Side-chain swaps in a minibinder against a Slam-dependent surface lipoprotein

The target is a Slam-dependent surface lipoprotein from Pasteurellaceae: MAKKPADTWQDDERLHTCCGKYTDVRFGLKESSGPSEKDYFFYNGNPTPNMPTSGTAHYTGHSFIDFDDEVYPEVQTKLNVKKWEDDYIKGTATFDVDFASKKLSGTLHEARIEPISVRATINGNSFNGSATSKDFNTTAELEGKFYGENAKELGGLFFDNKNSWGGTFGASK

The starting binder is: MSDLEKVKELFKDDKEAREALATAAPSKGYRDKDGSLLLFRNPELNVLIIYDIEDEELYIIKF

Folding the sequences together gives this model.
Amino acid sequence: MAKKPADTWQDDERLHTCCGKYTDVRFGLKESSGPSEKDYFFYNGNPTPNMPTSGTAHYTGHSFIDFDDEVYPEVQTKLNVKKWEDDYIKGTATFDVDFASKKLSGTLHEARIEPISVRATINGNSFNGSATSKDFNTTAELEGKFYGENAKELGGLFFDNKNSWGGTFGASK
Amino acid sequence: MSDLEKVKELFKDDKEAREALATAAPSKGYRDKDGSLLLFRNPELNVLIIYDIEDEELYIIKF
Repeated sequence: MAKKPADTWQDDERLHTCCGKYTDVRFGLKESSGPSEKDYFFYNGNPTPNMPTSGTAHYTGHSFIDFDDEVYPEVQTKLNVKKWEDDYIKGTATFDVDFASKKLSGTLHEARIEPISVRATINGNSFNGSATSKDFNTTAELEGKFYGENAKELGGLFFDNKNSWGGTFGASK
Repeated sequence: MSDLEKVKELFKDDKEAREALATAAPSKGYRDKDGSLLLFRNPELNVLIIYDIEDEELYIIKF
């Protein structure tokens, strides 16, 4: 008997994936167990074939934020987690999209951290921009794509050039 | 030999992986710090396949 995907994050060893709420996008993090100890954010799915050319949309969804606790020990302290626990942050996301002006803005939120502000420009069914927060000293580069018919879903990732903080997100309208 | 053909050979004796990879194609939409994650999309089965080269781990994610 086939099991339905969960409506929230699903953790399978070192793979964190979201989720059955979305019909056309999957996103998450793969943790490395090798000597590199590298983490890999991903987003993928069924890209939007025909983008809306006008109008606006509001999206709500999920976010996953990670950071280097040696670079940001004060953020680690705010999470109030034990040292053997993961410092991954699973939060929410909201976005506002204007298809005529091709602009996306949004907020990633989790109660223990300062919000992450997102801004991007849409090109085709993809977008590129930046993410910032008062908790982190650098601006992260952000990328993503729309998924499903009429851009019903979106997903993406962000990552600063020092590899000190970043994350992934997905949302639906 | 493509990355997809290499992964197919690695998992030829794993029925679930072999079936998912049989009609899969490479896909994009990831960023990593140093890059070793391979993504394949199988739209017929509606799955995403993730292979981590360093850890030699393969995952099949259903939509």

The structures and binding effects described here, however plausible, are computed predictions and not measurements.

The first variant is S27Y+L37F. In the starting design, our initial template, loop residue Ser27 hydrogen-bonds to target Asn44, and Leu37 on the first strand rests against target Lys30 and Tyr40. The modeled complex suggests that the pair loosens binding, so the template stays. The variant cannot be placed reliably on the target. A lost hydrogen bond or crowding by either new ring could be responsible.

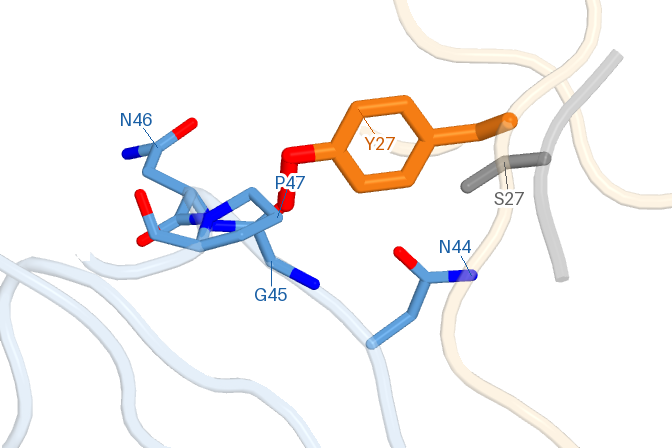
S27Y near target Asn44 and Asn46, with the old side chain gray, the new one orange and target residues blue. Only one of the repeated predictions is pictured each time, with dashes for its possible hydrogen bonds; the text follows the consensus of the predictions, so the two can differ.

Y59W+F63K changes the third strand, where Tyr59 contacts target Leu15 and Lys30, and Phe63 covers target Asp24, Val25, Arg26 and Gly45. In a word, the prediction is worse. Trp59 keeps the same partners, while Lys63 bonds to the backbone of target Thr23 but leaves Val25 and Gly45. Losing the phenyl ring is the likelier cause, though the swaps are not separated.

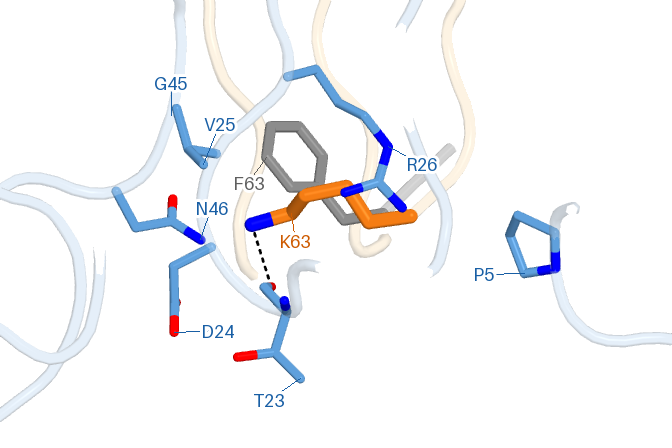
F63K beside target Thr23, Asp24, Val25 and Arg26.

In D32Y+K62E, the outgoing loop residue Asp32 lies against target Tyr40, and Lys62 on the third strand bonds through its backbone to target Arg26. Relative to the template, the pair makes a better predicted binder, and this variant becomes the template. Glu62 keeps the backbone bond, and Tyr32 finds no lasting partner, so the contacts do not explain the gain.

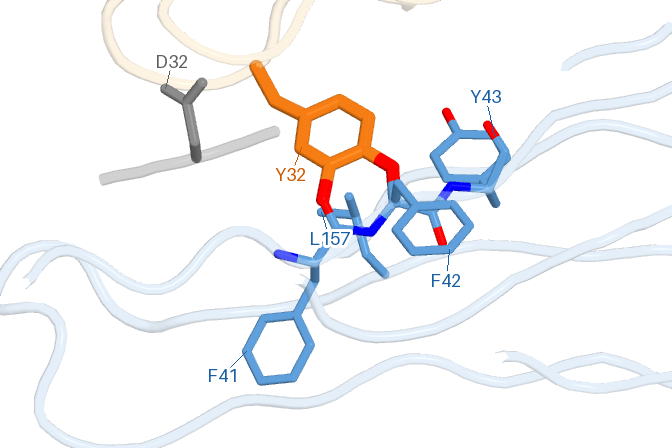
D32Y near target Phe41, Tyr43 and Leu157, with the old binder overlaid on the new pose.

K28P+R31Y+Y32D alters that same loop. The backbone of Lys28 bonds to target Asn44, while Arg31 and Tyr32 have no persistent contacts in this template. The variant is predicted to match the template and is not kept. Asp32 returns to target Tyr40, Pro28 and Tyr31 only graze the target, and binder Ser27 and Gly29 gain backbone hydrogen bonds. Gains and losses may cancel.

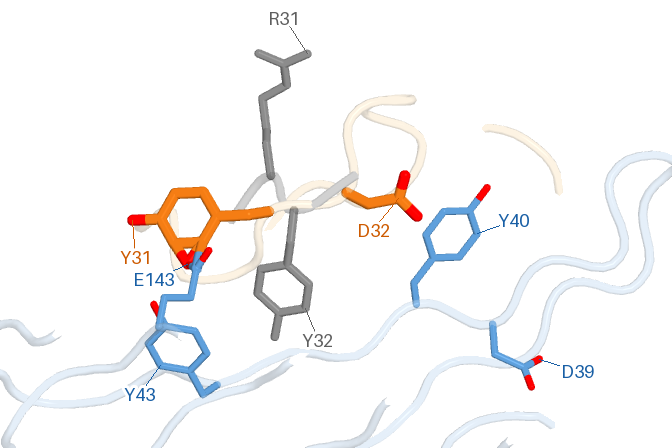
R31Y+Y32D near target Tyr40 and Tyr43, with the old binder overlaid on the new pose.

K28P+Y30A+R31Y again replaces Lys28, bonded to target Asn44, and Arg31, now along with Tyr30, which also lacks a stable partner. Of template and variant, neither is predicted to bind better, and the template stays. All three new residues make only glancing contact, and binder Ser27 picks up a backbone bond to target Asn44. The ring of Tyr30 seems dispensable in this setting.

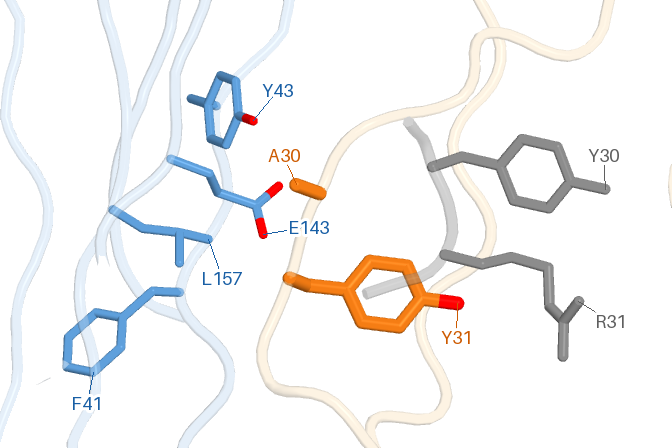
Y30A+R31Y near target Phe41, Tyr43 and Leu157, with the old binder overlaid on the new pose.

Next is D34S+I50F+I61S. Loop residue Asp34 forms a salt bridge with target Lys38, Ile50 on the second strand meets target Phe42, and Ile61 on the third sits against target Leu15, Thr17 and Arg26. Modeling suggests that these swaps greatly loosen binding, and it yields no trustworthy arrangement of the complex. Serine may leave a nonpolar patch uncovered, phenylalanine may crowd target Phe42, and the salt bridge loses its acid, but the blame cannot be divided.

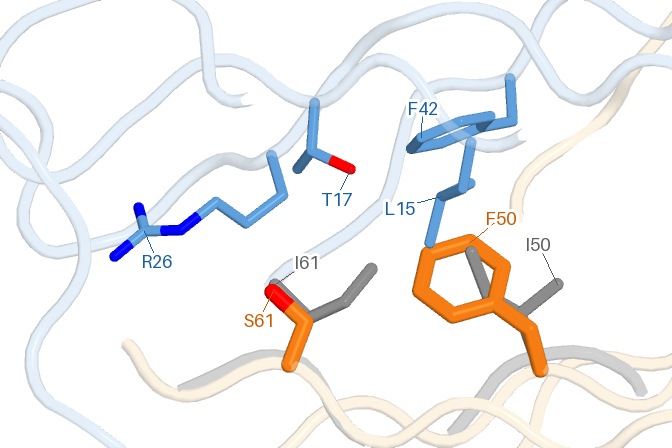
I50F+I61S with target Leu15, Thr17, Arg26 and Phe42.

N46Q+L48Q sits on the second strand, where binder Asn46 brushes the target's own Asn46 and Leu48 leans on target Asn44. The one-word summary of this prediction is worse. Gln46 holds no contact, while Gln48 touches target Arg26 and hydrogen-bonds to Asn44, which loses its bond to binder Lys28. A new hydrogen bond may not repay the cost of taking a polar group out of water.

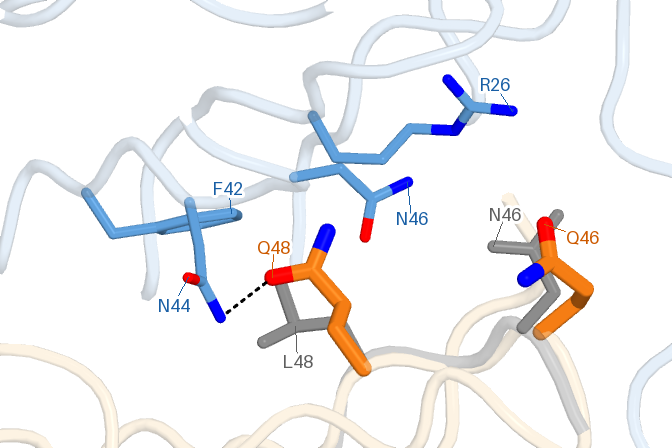
N46Q+L48Q with target Arg26, Phe42, Asn44 and Asn46.

E54N+F63S replaces loop residue Glu54, which hydrogen-bonds to target Ser32 and Ser36, and Phe63, which lies over target Asp24 through Arg26. Relative to the template, this makes a far poorer predicted binder. No dependable pose emerges. Shortening both side chains plausibly weakens two separate anchors at once.

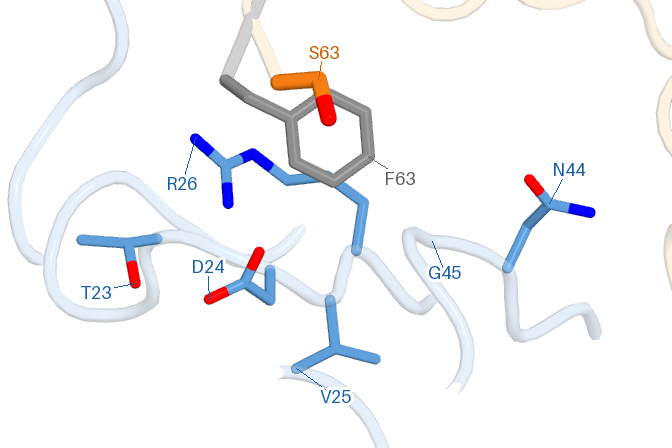
F63S near target Asp24, Val25, Arg26 and Gly45.

R31Y+S36N changes the unengaged Arg31 and loop residue Ser36, which touches and hydrogen-bonds to target Tyr40. The variant is expected to match the template and is set aside. Asn36 still touches Tyr40 without the hydrogen bond, and Tyr31 skims target Phe41 and Leu157. That bond therefore appears to be worth little.

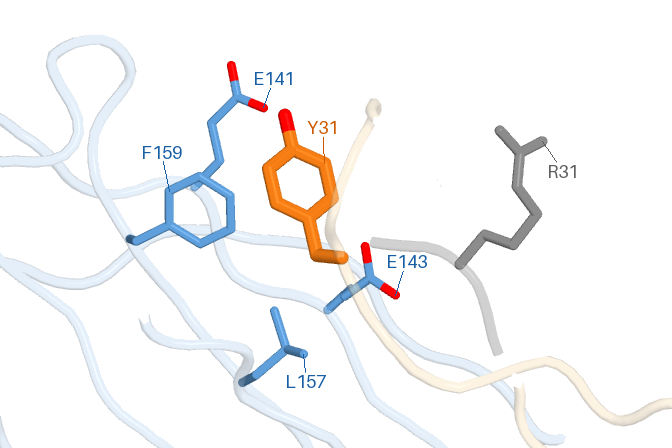
R31Y near target Leu157 and Phe159, with the old binder overlaid on the new pose.

F63N is a single swap of the ring that covers target Asp24, Val25, Arg26 and Gly45. Of the two designs, the better predicted binder is the template, by a wide margin. Asn63 bonds to the backbone of target Thr23 but retains only Arg26 of the old partners. Here the position is isolated, and the inference is that a small polar group cannot replace the broad contact of a ring.

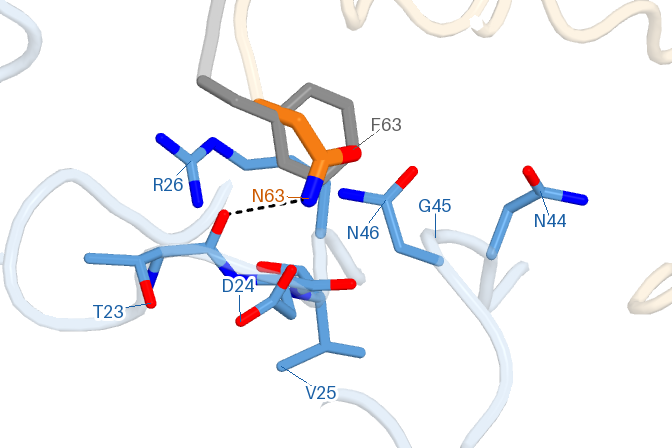
F63N beside target Thr23, Asp24, Arg26 and Gly45.

E54K+E57K+F63L replaces that ring and two acids: Glu54, bonded to target Ser32 and Ser36, and third-strand Glu57, paired with target Arg14 and Lys30 but close to target Glu13. The modeled complex suggests looser binding. Lys54 bonds to target Tyr40 instead, Lys57 pairs with Glu13, and Leu63 keeps the ring's partners except Val25. The new polar contacts probably do not make up for the old ones, though the smaller leucine may also contribute.

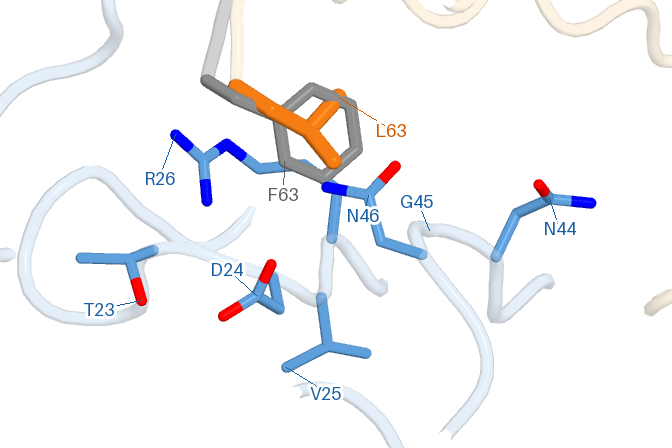
F63L beside target Asp24, Val25, Arg26 and Gly45.

K28P+G29P+R31Y returns to the loop where the Lys28 backbone bonds to target Asn44, and Gly29 and Arg31 have no settled contacts. In a word, the prediction is better, and this variant becomes the template. Pro29 rests on target Tyr43, and both it and binder Ser27 make backbone bonds to Asn44. Pro28 makes only slight contact, and Tyr31 none that lasts. Since K28P and R31Y also appear in neutral variants, G29P is the likely contributor, perhaps by stiffening the loop in a useful shape.

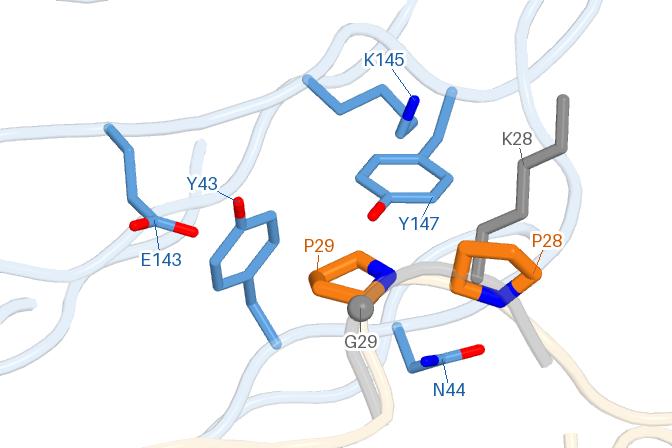
K28P+G29P with target Tyr43, Asn44 and Lys145.

Now consider Y32F+R41Y+D55N. In this template Tyr32 contacts target Leu157, and first-strand Arg41 hydrogen-bonds to target Asn46. Loop residue Asp55 pairs with target Lys30 and bonds to target Ser33 and Gly34. These swaps make a much poorer predicted binder. Asn55 keeps hydrogen bonds to Ser33 and Gly34 but loses the salt bridge, while Phe32 and Tyr41 scarcely reach the target. The missing charge is a reasonable suspect, but all three positions lose contacts.

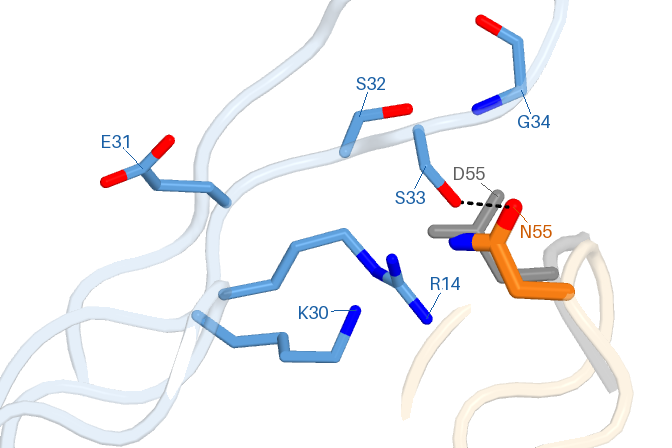
D55N with target Lys30, Ser33 and Gly34.

In D52W+E54H+I61Y, the outgoing Asp52 on the second strand forms a salt bridge with target Lys30, Glu54 holds the target loop from Gly34 to Ser36, and Ile61 meets target Leu15, Thr17 and Arg26. The variant is predicted to underperform the template badly. The binder shifts, none of the new residues keeps a stable contact, and binder Asp55 also loses Lys30. The bulky rings probably cannot fit where the acids and isoleucine do.

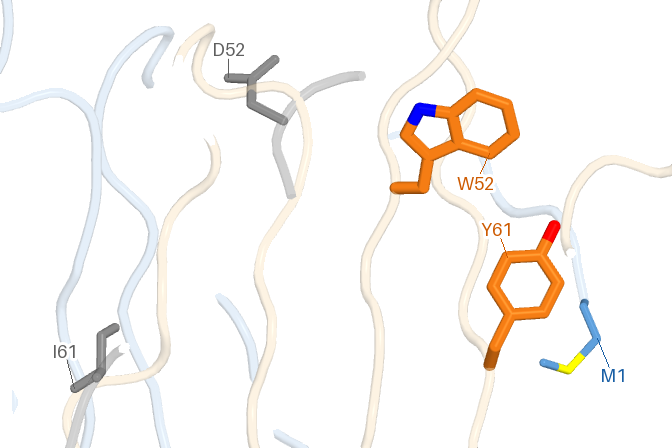
D52W+I61Y with target Met1, with the old binder overlaid on the new pose.

R41K exchanges one positive side chain for another where Arg41 hydrogen-bonds to target Asn46. Of the two designs, the better predicted binder is the variant, which becomes the template. Lys41 keeps the bond, and binder Asn46 now also bonds to target Asn46, although binder Asp34 loses its salt bridge to target Lys38. The slimmer lysine may leave room for the two asparagines to meet.

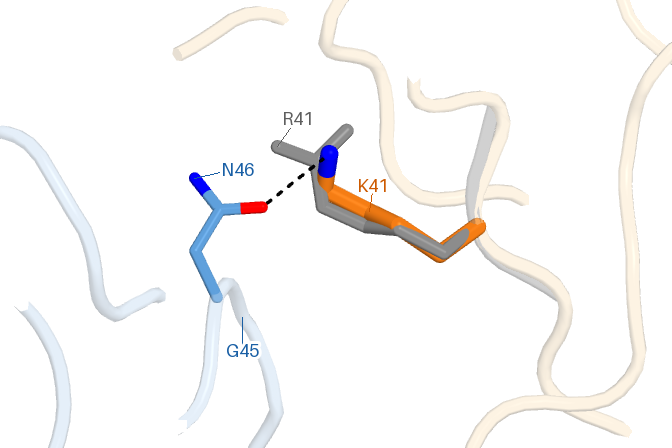
R41K beside target Gly45 and Asn46.

P29G restores glycine where Pro29 lies against target Tyr43 and bonds through its backbone to Asn44. The modeled complex suggests that this loosens binding, so proline stays. Gly29 and binder Tyr31 form backbone bonds to target Tyr43 and Phe41 respectively, but the proline's contacts are gone. This single swap supports a role for Pro29, whose packing and rigidity apparently outweigh those bonds.

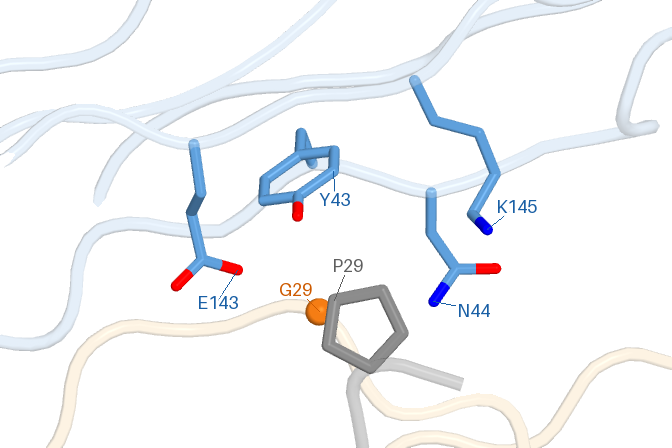
P29G beside target Tyr43 and Asn44.

The best design carries K28P+G29P+R31Y+D32Y+R41K+K62E and is predicted to bind far better than the start: MSDLEKVKELFKDDKEAREALATAAPSPPYYYKDGSLLLFKNPELNVLIIYDIEDEELYIIEF

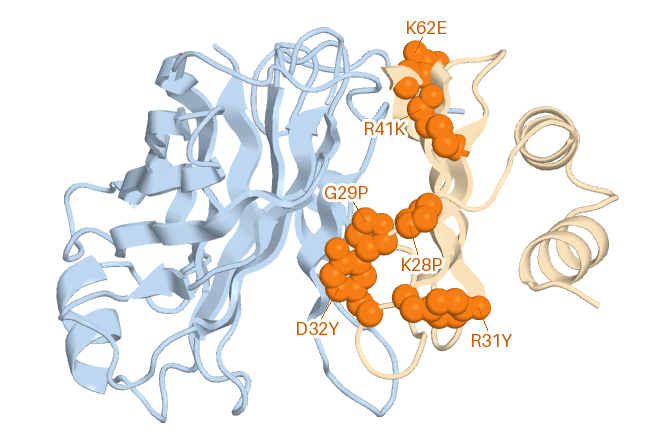
The whole final complex, with the target pale blue, the binder pale orange and side chains that differ from the start as orange spheres.

Against this target, the predictions favor a binder that combines fitted nonpolar contacts with an acidic cluster. The clearest nonpolar requirement is the ring of Phe63 over target Asp24, Val25, Arg26 and Gly45. Combined swaps also argue for keeping Leu37, Leu48, Ile50 and Ile61 aliphatic, facing target Tyr40, Asn44, Phe42 and Leu15 respectively. On similarly indirect evidence, Asp52, Asp55 and Glu57 should stay acidic around target Lys30, with Glu57 also reaching Arg14 and Glu54 bonding to target Ser36.

Single swaps favor proline over glycine at binder position 29, against target Tyr43, and lysine over arginine at position 41, beside target Asn46. Binder positions 30, 31 and 36 appear more forgiving. The predictions disfavor small polar residues at position 63, and variants that strip charge from the acidic cluster or put bulky rings in place of the smaller strand residues. Above all, they warn against trading a broad nonpolar contact for an extra hydrogen bond.